# Shaping a minibinder for a Nocardia MarR regulator

The target is a MarR family winged helix-turn-helix transcriptional regulator from Nocardia.

Target sequence: MAEPCAAQVEALEELTRALVGIAWSGAHAAPPGVTFPQMRLLLVLQSLGRVPSSRLAAALGVNASSVTRLADKLEARGYLARGADPSNRSVVTVVVTESGERVVDQILQRRRAAFLAVLNRLPDTDRESTVAAARALAGAVSAASNTTVSAKSFEWEGSSS

Starting binder: SETYDVTIKAESLDDDDKTAKEVSFRVTVDDEKELWFAISEAILSNGFNNVFEITIRNGDKAYILTAKLDEDLEIKILSVEEVQ

A model of the two together, with the target as the first chain:
């Protein structure tokens, strides 16, 4: 079996540079005054659903006091709500409100529109194979992330660049 | 759009060298807001939580910034040096 070559790696690096730009284009849809860490919190929390504050902190990779401070500001603006875990009343949970969902949806909608535009620029005959390749790549990345989840915090991401 | 090479490191904060961190990436963005979002994500995702150094290169120009995260996880620039 043949090893991946430099040209194949270079193609993925080129794709990565383009995708990062698309991912952050949605940030322009955030309401004035929503800071990047607040937007990041809302995006992560929306994907998790209602969770304990400690789990949100772990997912964000930041300490509990920072999460509390961000959550206070988002709650004051009506984008986040606190509650109790039905199975353990002493656990404070957090969730994105309907108003916060609209902020997240606007960000994701702009990102989706950017991807749709890319797909429309592809020849029609390439669309399905491109989607299949994207799913395969995402699966490979996810599998590597699961294998190196705990190692991610111990290894430098830019060692190969 | 412009392409930037970014390096973030905290070697100056750790006399022991046991927790030294360095992350590098290249990104193509339409404006500075998108650039700073990419930098902010790299900082937060890689656990930079004290003073760190950011090097931003665009062609012949480079800037070396010393920065930290404030209580709200926003980047606060402490110093800037332009490099040829």
């Amino acid at each position: 079996m043949a090893e991946p070559c430099a040209a194949q790696v270079e193609a993925l690096e080129e794709l990565t540079r383009a995708l990062v730009g698309i991912a952050w284009s949605g940030a322009h849809a955030a309401p004035p005054g929503v800071t990047f860490p607040q937007m990041r919190l809302l995006l992560v929390l929306q994907s998790l659903g209602r969770v304990p504050s400690s789990r949100l902190a772990a997912a964000l990779g930041v300490n509990a006091s920072s999460v509390t401070r961000l959550a206070d500001k988002l709650e004051a603006r009506g984008y986040l709500a606190r509650g109790a875990d039905p199975s353990n009343r002493s656990v404070v949970t957090v969730v994105v409100t309907e108003s916060g969902e609209r902020v997240v949806d606007q960000i994701l909608q702009r990102r989706r529109a950017a991807f749709l535009a890319v797909l429309n620029r592809l020849p029609d005959t390439d669309r399905e194979s491109t989607v299949a390749a994207a799913r395969a790549l995402a699966g490979a990345v996810s599998a590597a992330s699961n294998t190196t989840v705990s190692a991610k915090s111990f290894e430098w991401e830019g060692s190969s660049s | 759009s412009e392409t930037y090479d970014v390096t973030i490191k905290a070697e100056s904060l750790d006399d022991d060298d046991k927790t030294a961190k360095e992350v590098s990436f290249r990104v193509t963005v339409d404006d500075e807001k998108e650039l700073w979002f990419a930098i902010s994500e790299a900082i937060l995702s890689n656990g930079f939580n004290n003073v760190f150094e950011i090097t931003i290169r665009n062609g012949d120009k480079a800037y070396i910034l010393t920065a930290k995260l404030d209580e709200d996880l926003e980047i606060k620039i402490l110093s800037v040096e332009e490099v040829q």

All structures and changes in binding described here are computed predictions, not measurements.

## Helix 1 and the loop near target Arg69

What do Ser45Gln and Glu71Phe do to the starting binder, our first reference? Ser45 grazes target Arg40, while Glu71 rests against target Arg69 and forms a salt bridge with it.

Prediction: The variant is a much poorer predicted binder, with no reliable pose. Phenylalanine cannot pair with arginine's charge, which may contribute.

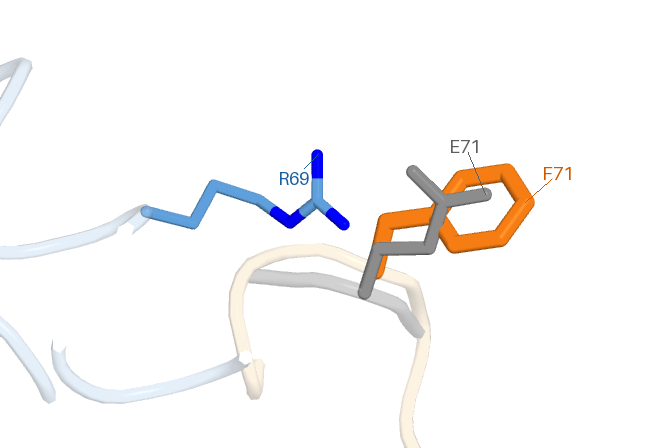
Glu71Phe laid onto the reference pose near target Arg69, with the old side chain gray, the new one orange and target residues blue. These views use one predicted model apiece and draw its polar contacts as dashes; only those that persist from model to model count as bonds in the text.

How about Asn46Arg with Glu71Leu? Asn46 has no consistent target contact, and Glu71 pairs with target Arg69.

Prediction: Predicted affinity is far lower. Arg46 finds no partner, and the pose shifts. Leu71 still touches target Arg69 and hydrogen-bonds to it through the backbone, but the charge pairing is gone, a possible cost.

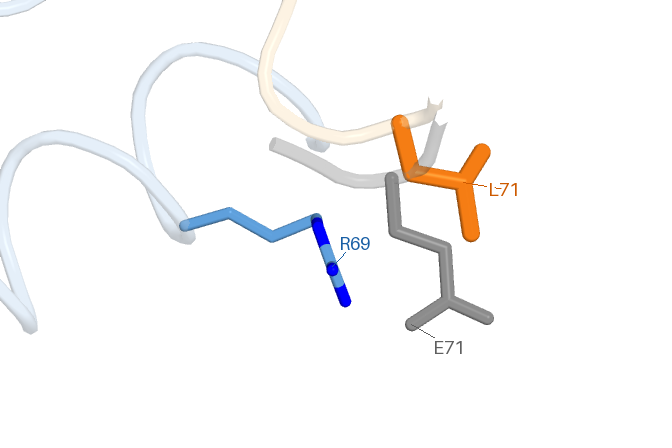
Glu71Leu beside target Arg69.

What follows from Glu22Asp, Leu44Ala and Asp72Met? Glu22 has no regular partner, Leu44 lies against target Phe36 and Arg40, and Asp72 forms salt bridges with target Arg69 and Lys73.

Prediction: This variant is predicted to bind much worse and has no dependable pose. Giving up both a hydrophobic contact and an acidic partner for two positive residues is a plausible cause.

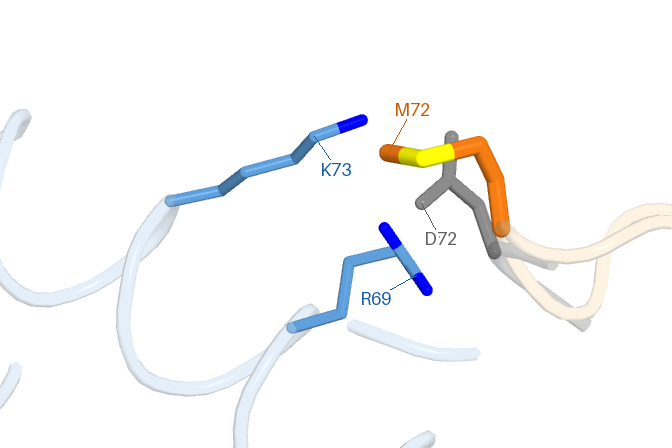
Asp72Met laid onto the reference pose near target Arg69 and Lys73.

## Strand 2, helix 1 and strand 5

Where do Thr28Leu and Ser40Gln lead? Thr28, on strand 2, only brushes target Arg17 and Gly21. Ser40, on helix 1, touches target Phe36.

Prediction: Predicted affinity increases, and this variant becomes the reference. Leu28 nestles against target Arg17 and Ala18, with a backbone-to-backbone hydrogen bond to Arg17, while Gln40 keeps the Phe36 contact. Binder Phe37 trades target Met39 for His28. A better seated strand may explain the gain, though neither swap is tested alone.

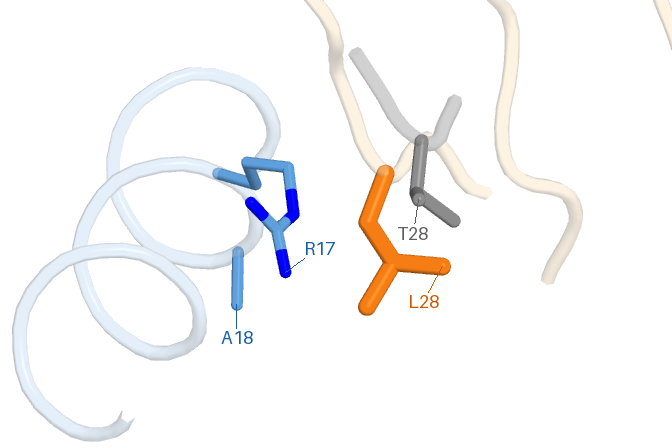
Thr28Leu with target Arg17 and Ala18.

What happens with Ser1Met and Ser45Val? Ser1 makes no lasting target contact, and Ser45 sits just within reach of target Arg40.

Prediction: Predicted affinity decreases sharply. Neither new residue adds a contact. Binder Leu28 loses target Ala18, Phe37 switches back from target His28 to Met39, and Glu41 gains a hydrogen bond to target Trp24. These small shifts do not readily explain so large a drop.

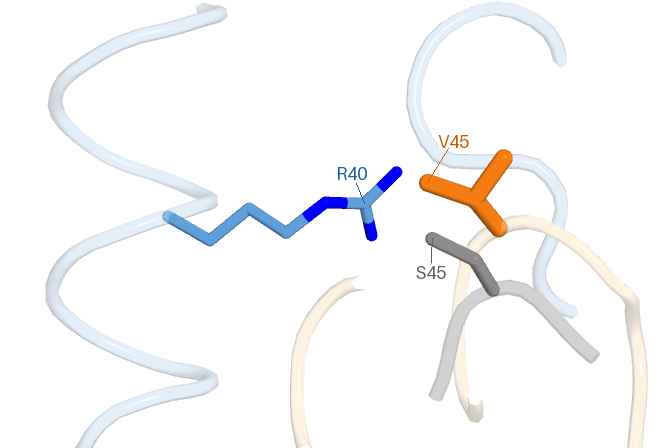
Ser45Val near target Arg40.

How does helix 1 respond to Glu34Asp, Leu44Ile and Ser45Thr? Glu34 lies against target Ser25 and His28, Leu44 meets target Phe36 and Arg40, and Ser45 skims that arginine.

Prediction: The result is a far poorer predicted binder that cannot be placed with confidence. Aspartate shortens the reach, and isoleucine and threonine branch close to the backbone, which may strain the helix.

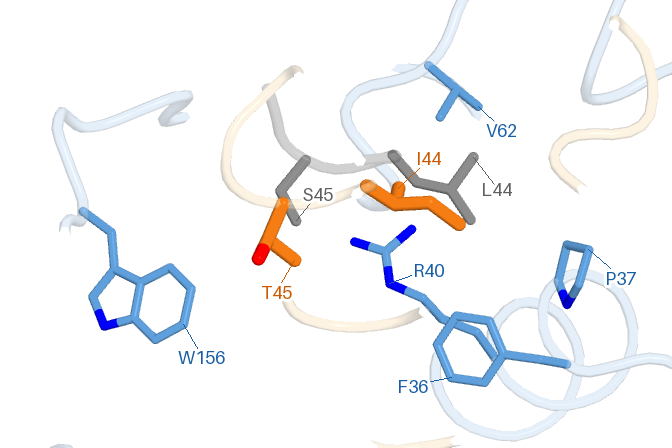
Leu44Ile and Ser45Thr near target Phe36, Pro37 and Arg40.

What about Lys33Asn, Asp72Gln and Leu73Pro? Lys33 touches target His28, and Asp72 pairs with target Arg69 and Lys73. Leu73, on strand 5, sits against target Pro37, Val62 and Ser66.

Prediction: Predicted affinity is much lower, and no trustworthy pose emerges. Glutamine lacks the negative charge, and proline could both distort the strand and leave the leucine's patch uncovered.

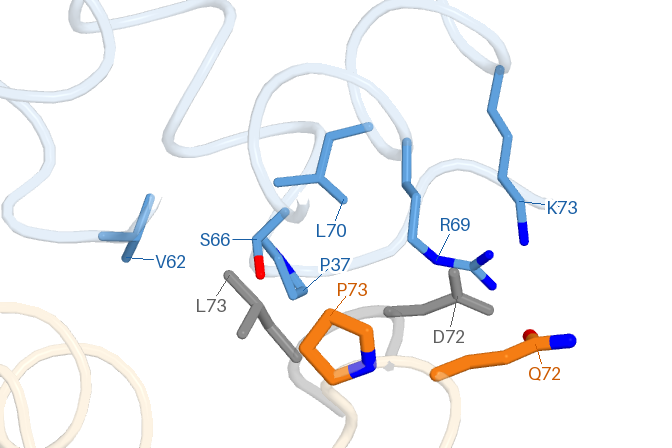
Leu73Pro and Asp72Gln laid onto the reference pose near target Pro37, Val62, Ser66, Arg69 and Lys73.

## Around target Trp24, His28 and Arg40

What comes of Arg26Ser, Glu41Trp and Asn49Arg? Arg26 touches target Arg17, putting two positive charges close together. Glu41 contacts target Trp24 and Phe36 and forms a salt bridge with target Arg40. Asn49 has no steady partner.

Prediction: The variant is predicted to bind better and is the new reference. Ser26 keeps the Arg17 contact without the repulsion. Trp41 gives up the salt bridge but sets a broad ring against target Trp24 and Phe36, and Arg49 hydrogen-bonds to the backbone of target Gly61. Any of the three could contribute.

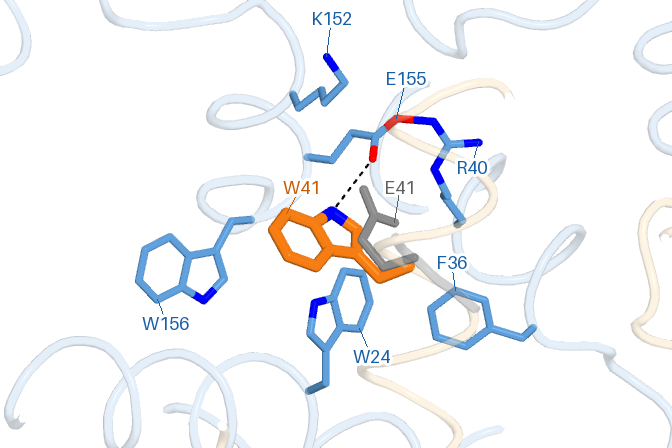
Glu41Trp among target Trp24, Phe36, Arg40, Lys152, Glu155 and Trp156.

How do Glu34Ile, Ala38Thr and Ser45Arg fare? Glu34 touches target Ser25 and hydrogen-bonds to target His28. Ala38 lightly brushes target Val20, as Ser45 does target Arg40 and Lys152.

Prediction: Predicted affinity falls steeply, with no convincing pose. Isoleucine cannot supply the side-chain hydrogen bond, and Arg45 would bring a positive charge near two others. Both are plausible penalties.

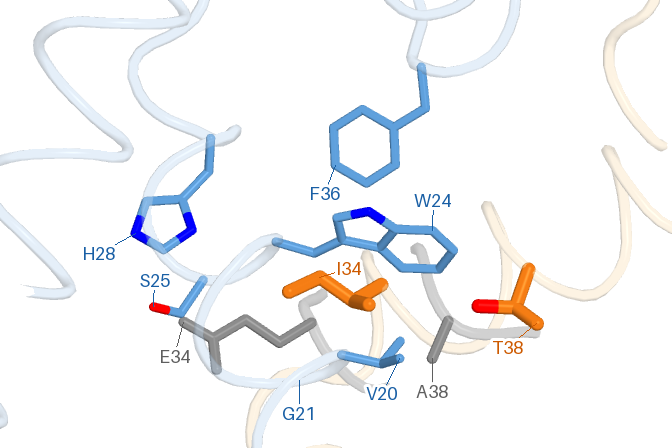
Glu34Ile and Ala38Thr near target Val20, Trp24, Ser25 and His28.

What is the effect of Leu44Val and Arg49Glu? Leu44 now covers target Phe36, Pro37 and Arg40, and Arg49 bonds to the backbone of target Gly61.

Prediction: This is a much poorer predicted binder, and its pose is uncertain. Valine may be too short for the patch, and glutamate cannot donate a hydrogen bond as arginine does.

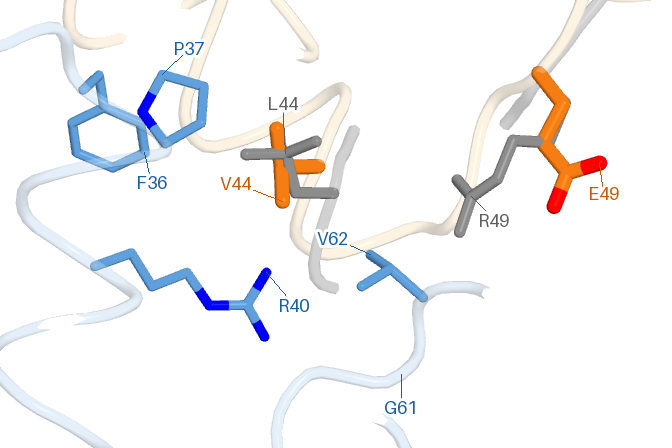
Leu44Val and Arg49Glu near target Phe36, Pro37, Arg40 and Gly61.

What changes with Asp31Phe and Ser45Asn? Asp31, in a loop, hydrogen-bonds to target His28, while Ser45 sits at the fringe of target Arg40 and Lys152.

Prediction: The pair is predicted to bind far worse. Asn45 gains a hydrogen bond to target Arg40, but Phe31 hardly reaches target His28, and binder Phe37 loses that histidine too. A looser hold on His28 may outweigh the new bond.

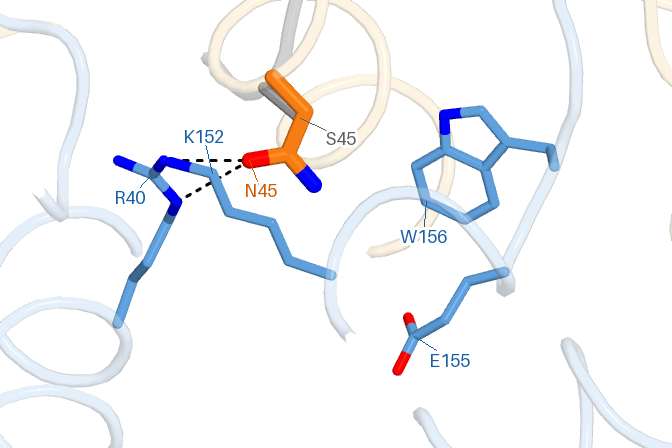
Ser45Asn near target Arg40, Lys152, Glu155 and Trp156.

And Ser45Arg with Glu71Ala? Ser45 grazes target Arg40 and Lys152. In this reference, Glu71 lies against target Arg69 and makes a backbone hydrogen bond to it.

Prediction: Predicted affinity is again far lower, without a reliable pose. Arg45 may be crowded or repelled by its positive neighbors, and alanine offers target Arg69 little surface.

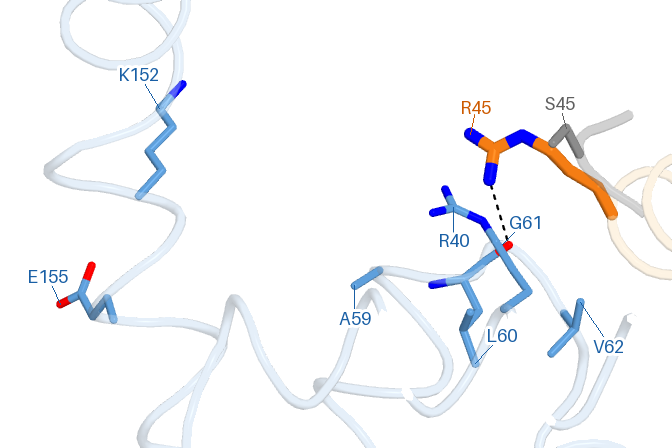
Ser45Arg near target Arg40, Lys152 and Glu155.

## From target Val20 to Phe36

What do Val27Ile and Ala38Lys bring? Both original residues face target Val20, with Val27 resting on it and Ala38 just reaching it.

Prediction: A much poorer predicted binder results, with no well-defined pose. A long, charged lysine probably suits this hydrophobic spot badly, though the isoleucine may share the blame.

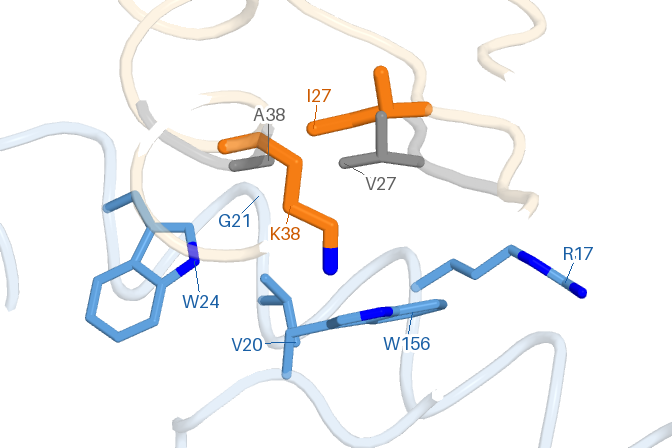
Val27Ile and Ala38Lys near target Val20, Gly21 and Trp24.

How does the binder take Val27Tyr, Ser45Gln and Asn46Met? Val27 contacts target Val20, Ser45 brushes target Arg40 and Lys152, and Asn46 has no consistent partner.

Prediction: Predicted affinity decreases greatly, and the binder cannot be positioned reliably. Tyrosine and glutamine may be too bulky for the spaces they inherit.

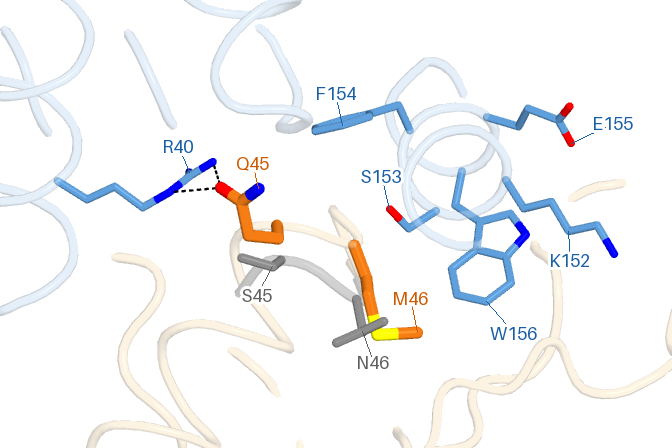
Ser45Gln and Asn46Met near target Arg40, Lys152, Glu155 and Trp156.

Where do Leu28Asp and Leu44Gln leave things? Leu28 touches target Ala18 and shares a backbone hydrogen bond with target Arg17. Leu44 covers target Phe36, Pro37 and Arg40.

Prediction: The variant is predicted to bind much worse. Asp28 loses both contacts and only skims target Gly21. Gln44 keeps the leucine's neighbors but puts a polar group on a largely nonpolar patch. Binder Trp41 picks up target Arg40 and Leu43, and Phe37 trades target His28 for Met39. The loosened strand is a likely contributor.

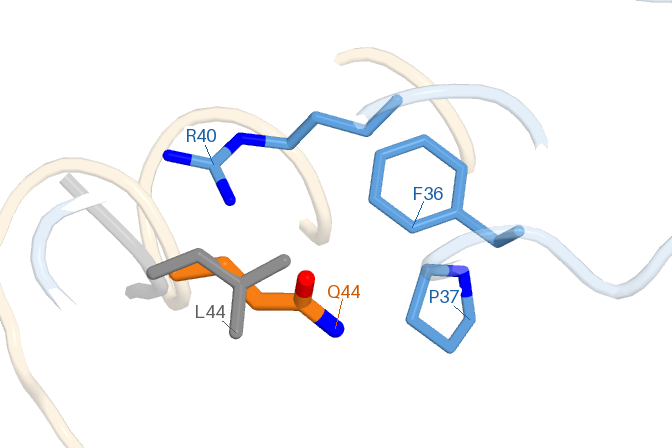
Leu44Gln against target Phe36, Pro37 and Arg40.

What about Leu28Met with Phe37Glu? Leu28 holds strand 2 against target Arg17 and Ala18, while Phe37 sits among target Trp24, Ala27, His28 and Phe36.

Prediction: Predicted affinity is far lower, and no credible pose appears. Burying a charge in this aromatic cluster is probably costly, although the methionine's effect cannot be separated out.

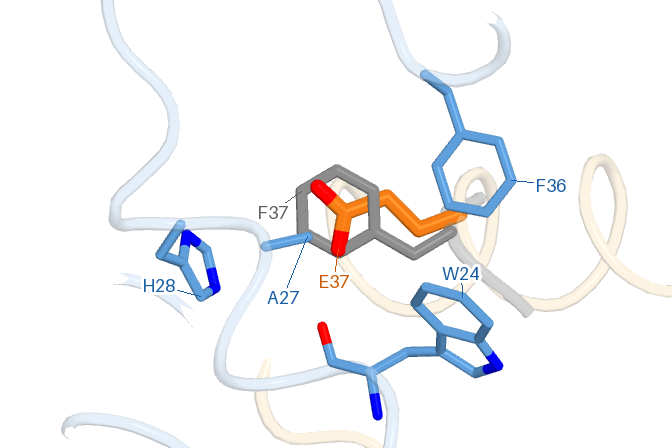
Phe37Glu laid onto the reference pose among target Trp24, Ala27, His28 and Phe36.

How do Val27Ile, Ser45Asn and Glu74Asp play out? Val27 meets target Val20, Ser45 grazes target Arg40 and Lys152, and Glu74 lies against target Thr35 and Pro37.

Prediction: Predicted affinity decreases, though not drastically. Ile27 adds target Gly21, Asn45 hydrogen-bonds to target Arg40, and binder Trp41 gains target Arg40 and Trp156. However, the shorter Asp74 hardly reaches its neighbors, and binder Asp31 touches target His28 without its hydrogen bond. These losses may outweigh the additions.

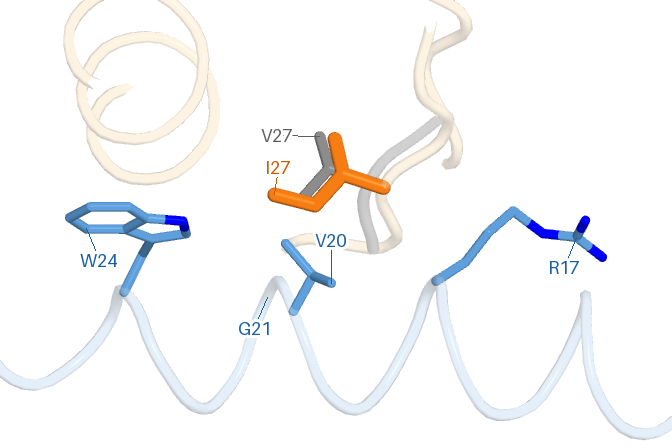
Val27Ile near target Arg17, Val20, Gly21 and Trp24.

What happens with Phe25Leu and Ala38Val? Phe25, on strand 2, has no lasting target contact, and Ala38 only just reaches target Val20.

Prediction: The variant is a better predicted binder and becomes the reference. Leu25 still has no steady partner, while Val38 fits against target Val20 and Trp24. Filling that hydrophobic gap is a likely reason, though Leu25 could help through the binder's own fold.

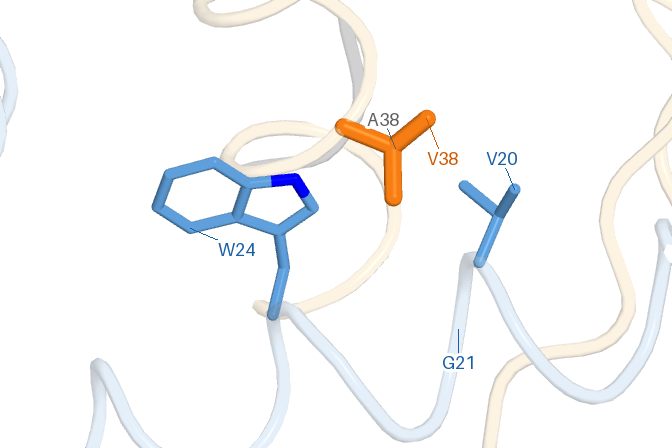
Ala38Val with target Val20, Gly21 and Trp24.

## What this target wants

That last reference is the best design overall, predicted to bind far better than the start. It carries Phe25Leu, Arg26Ser, Thr28Leu, Ala38Val, Ser40Gln, Glu41Trp and Asn49Arg.

Final binder: SETYDVTIKAESLDDDDKTAKEVSLSVLVDDEKELWFVIQWAILSNGFRNVFEITIRNGDKAYILTAKLDEDLEIKILSVEEVQ

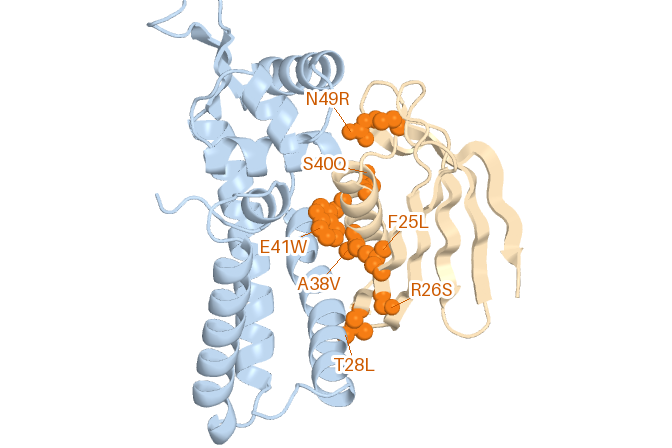
The final complex, with the target pale blue, the binder pale orange and side chains that differ from the start as orange spheres.

The predictions favor a hydrophobic face on binder helix 1: aromatic Phe37 and Trp41 against target Trp24 and Phe36, compact Val38 against target Val20, and Leu44 over target Phe36, Pro37 and Arg40. In the final model, Trp41 also hydrogen-bonds to target Glu155. Along binder strand 2, they favor uncharged Ser26 beside target Arg17, Val27 on target Val20 and Leu28 on target Ala18.

Around this core, the favored design uses binder Asp31 and Glu34 to hydrogen-bond to target His28, and Arg49 to reach the backbone of target Gly61. Acidic Glu71 and Asp72 face the target's positive Arg69 and Lys73 patch, while binder Leu73 and Glu74 cover target Pro37 and its surroundings.

Because swaps always come in groups, these preferences are inferences. The predictions argue against charges at binder positions 28, 37 and 38, replacing Leu44, removing the acids at 71 and 72, and enlarging Ser45, since every variant that does so has lower predicted affinity.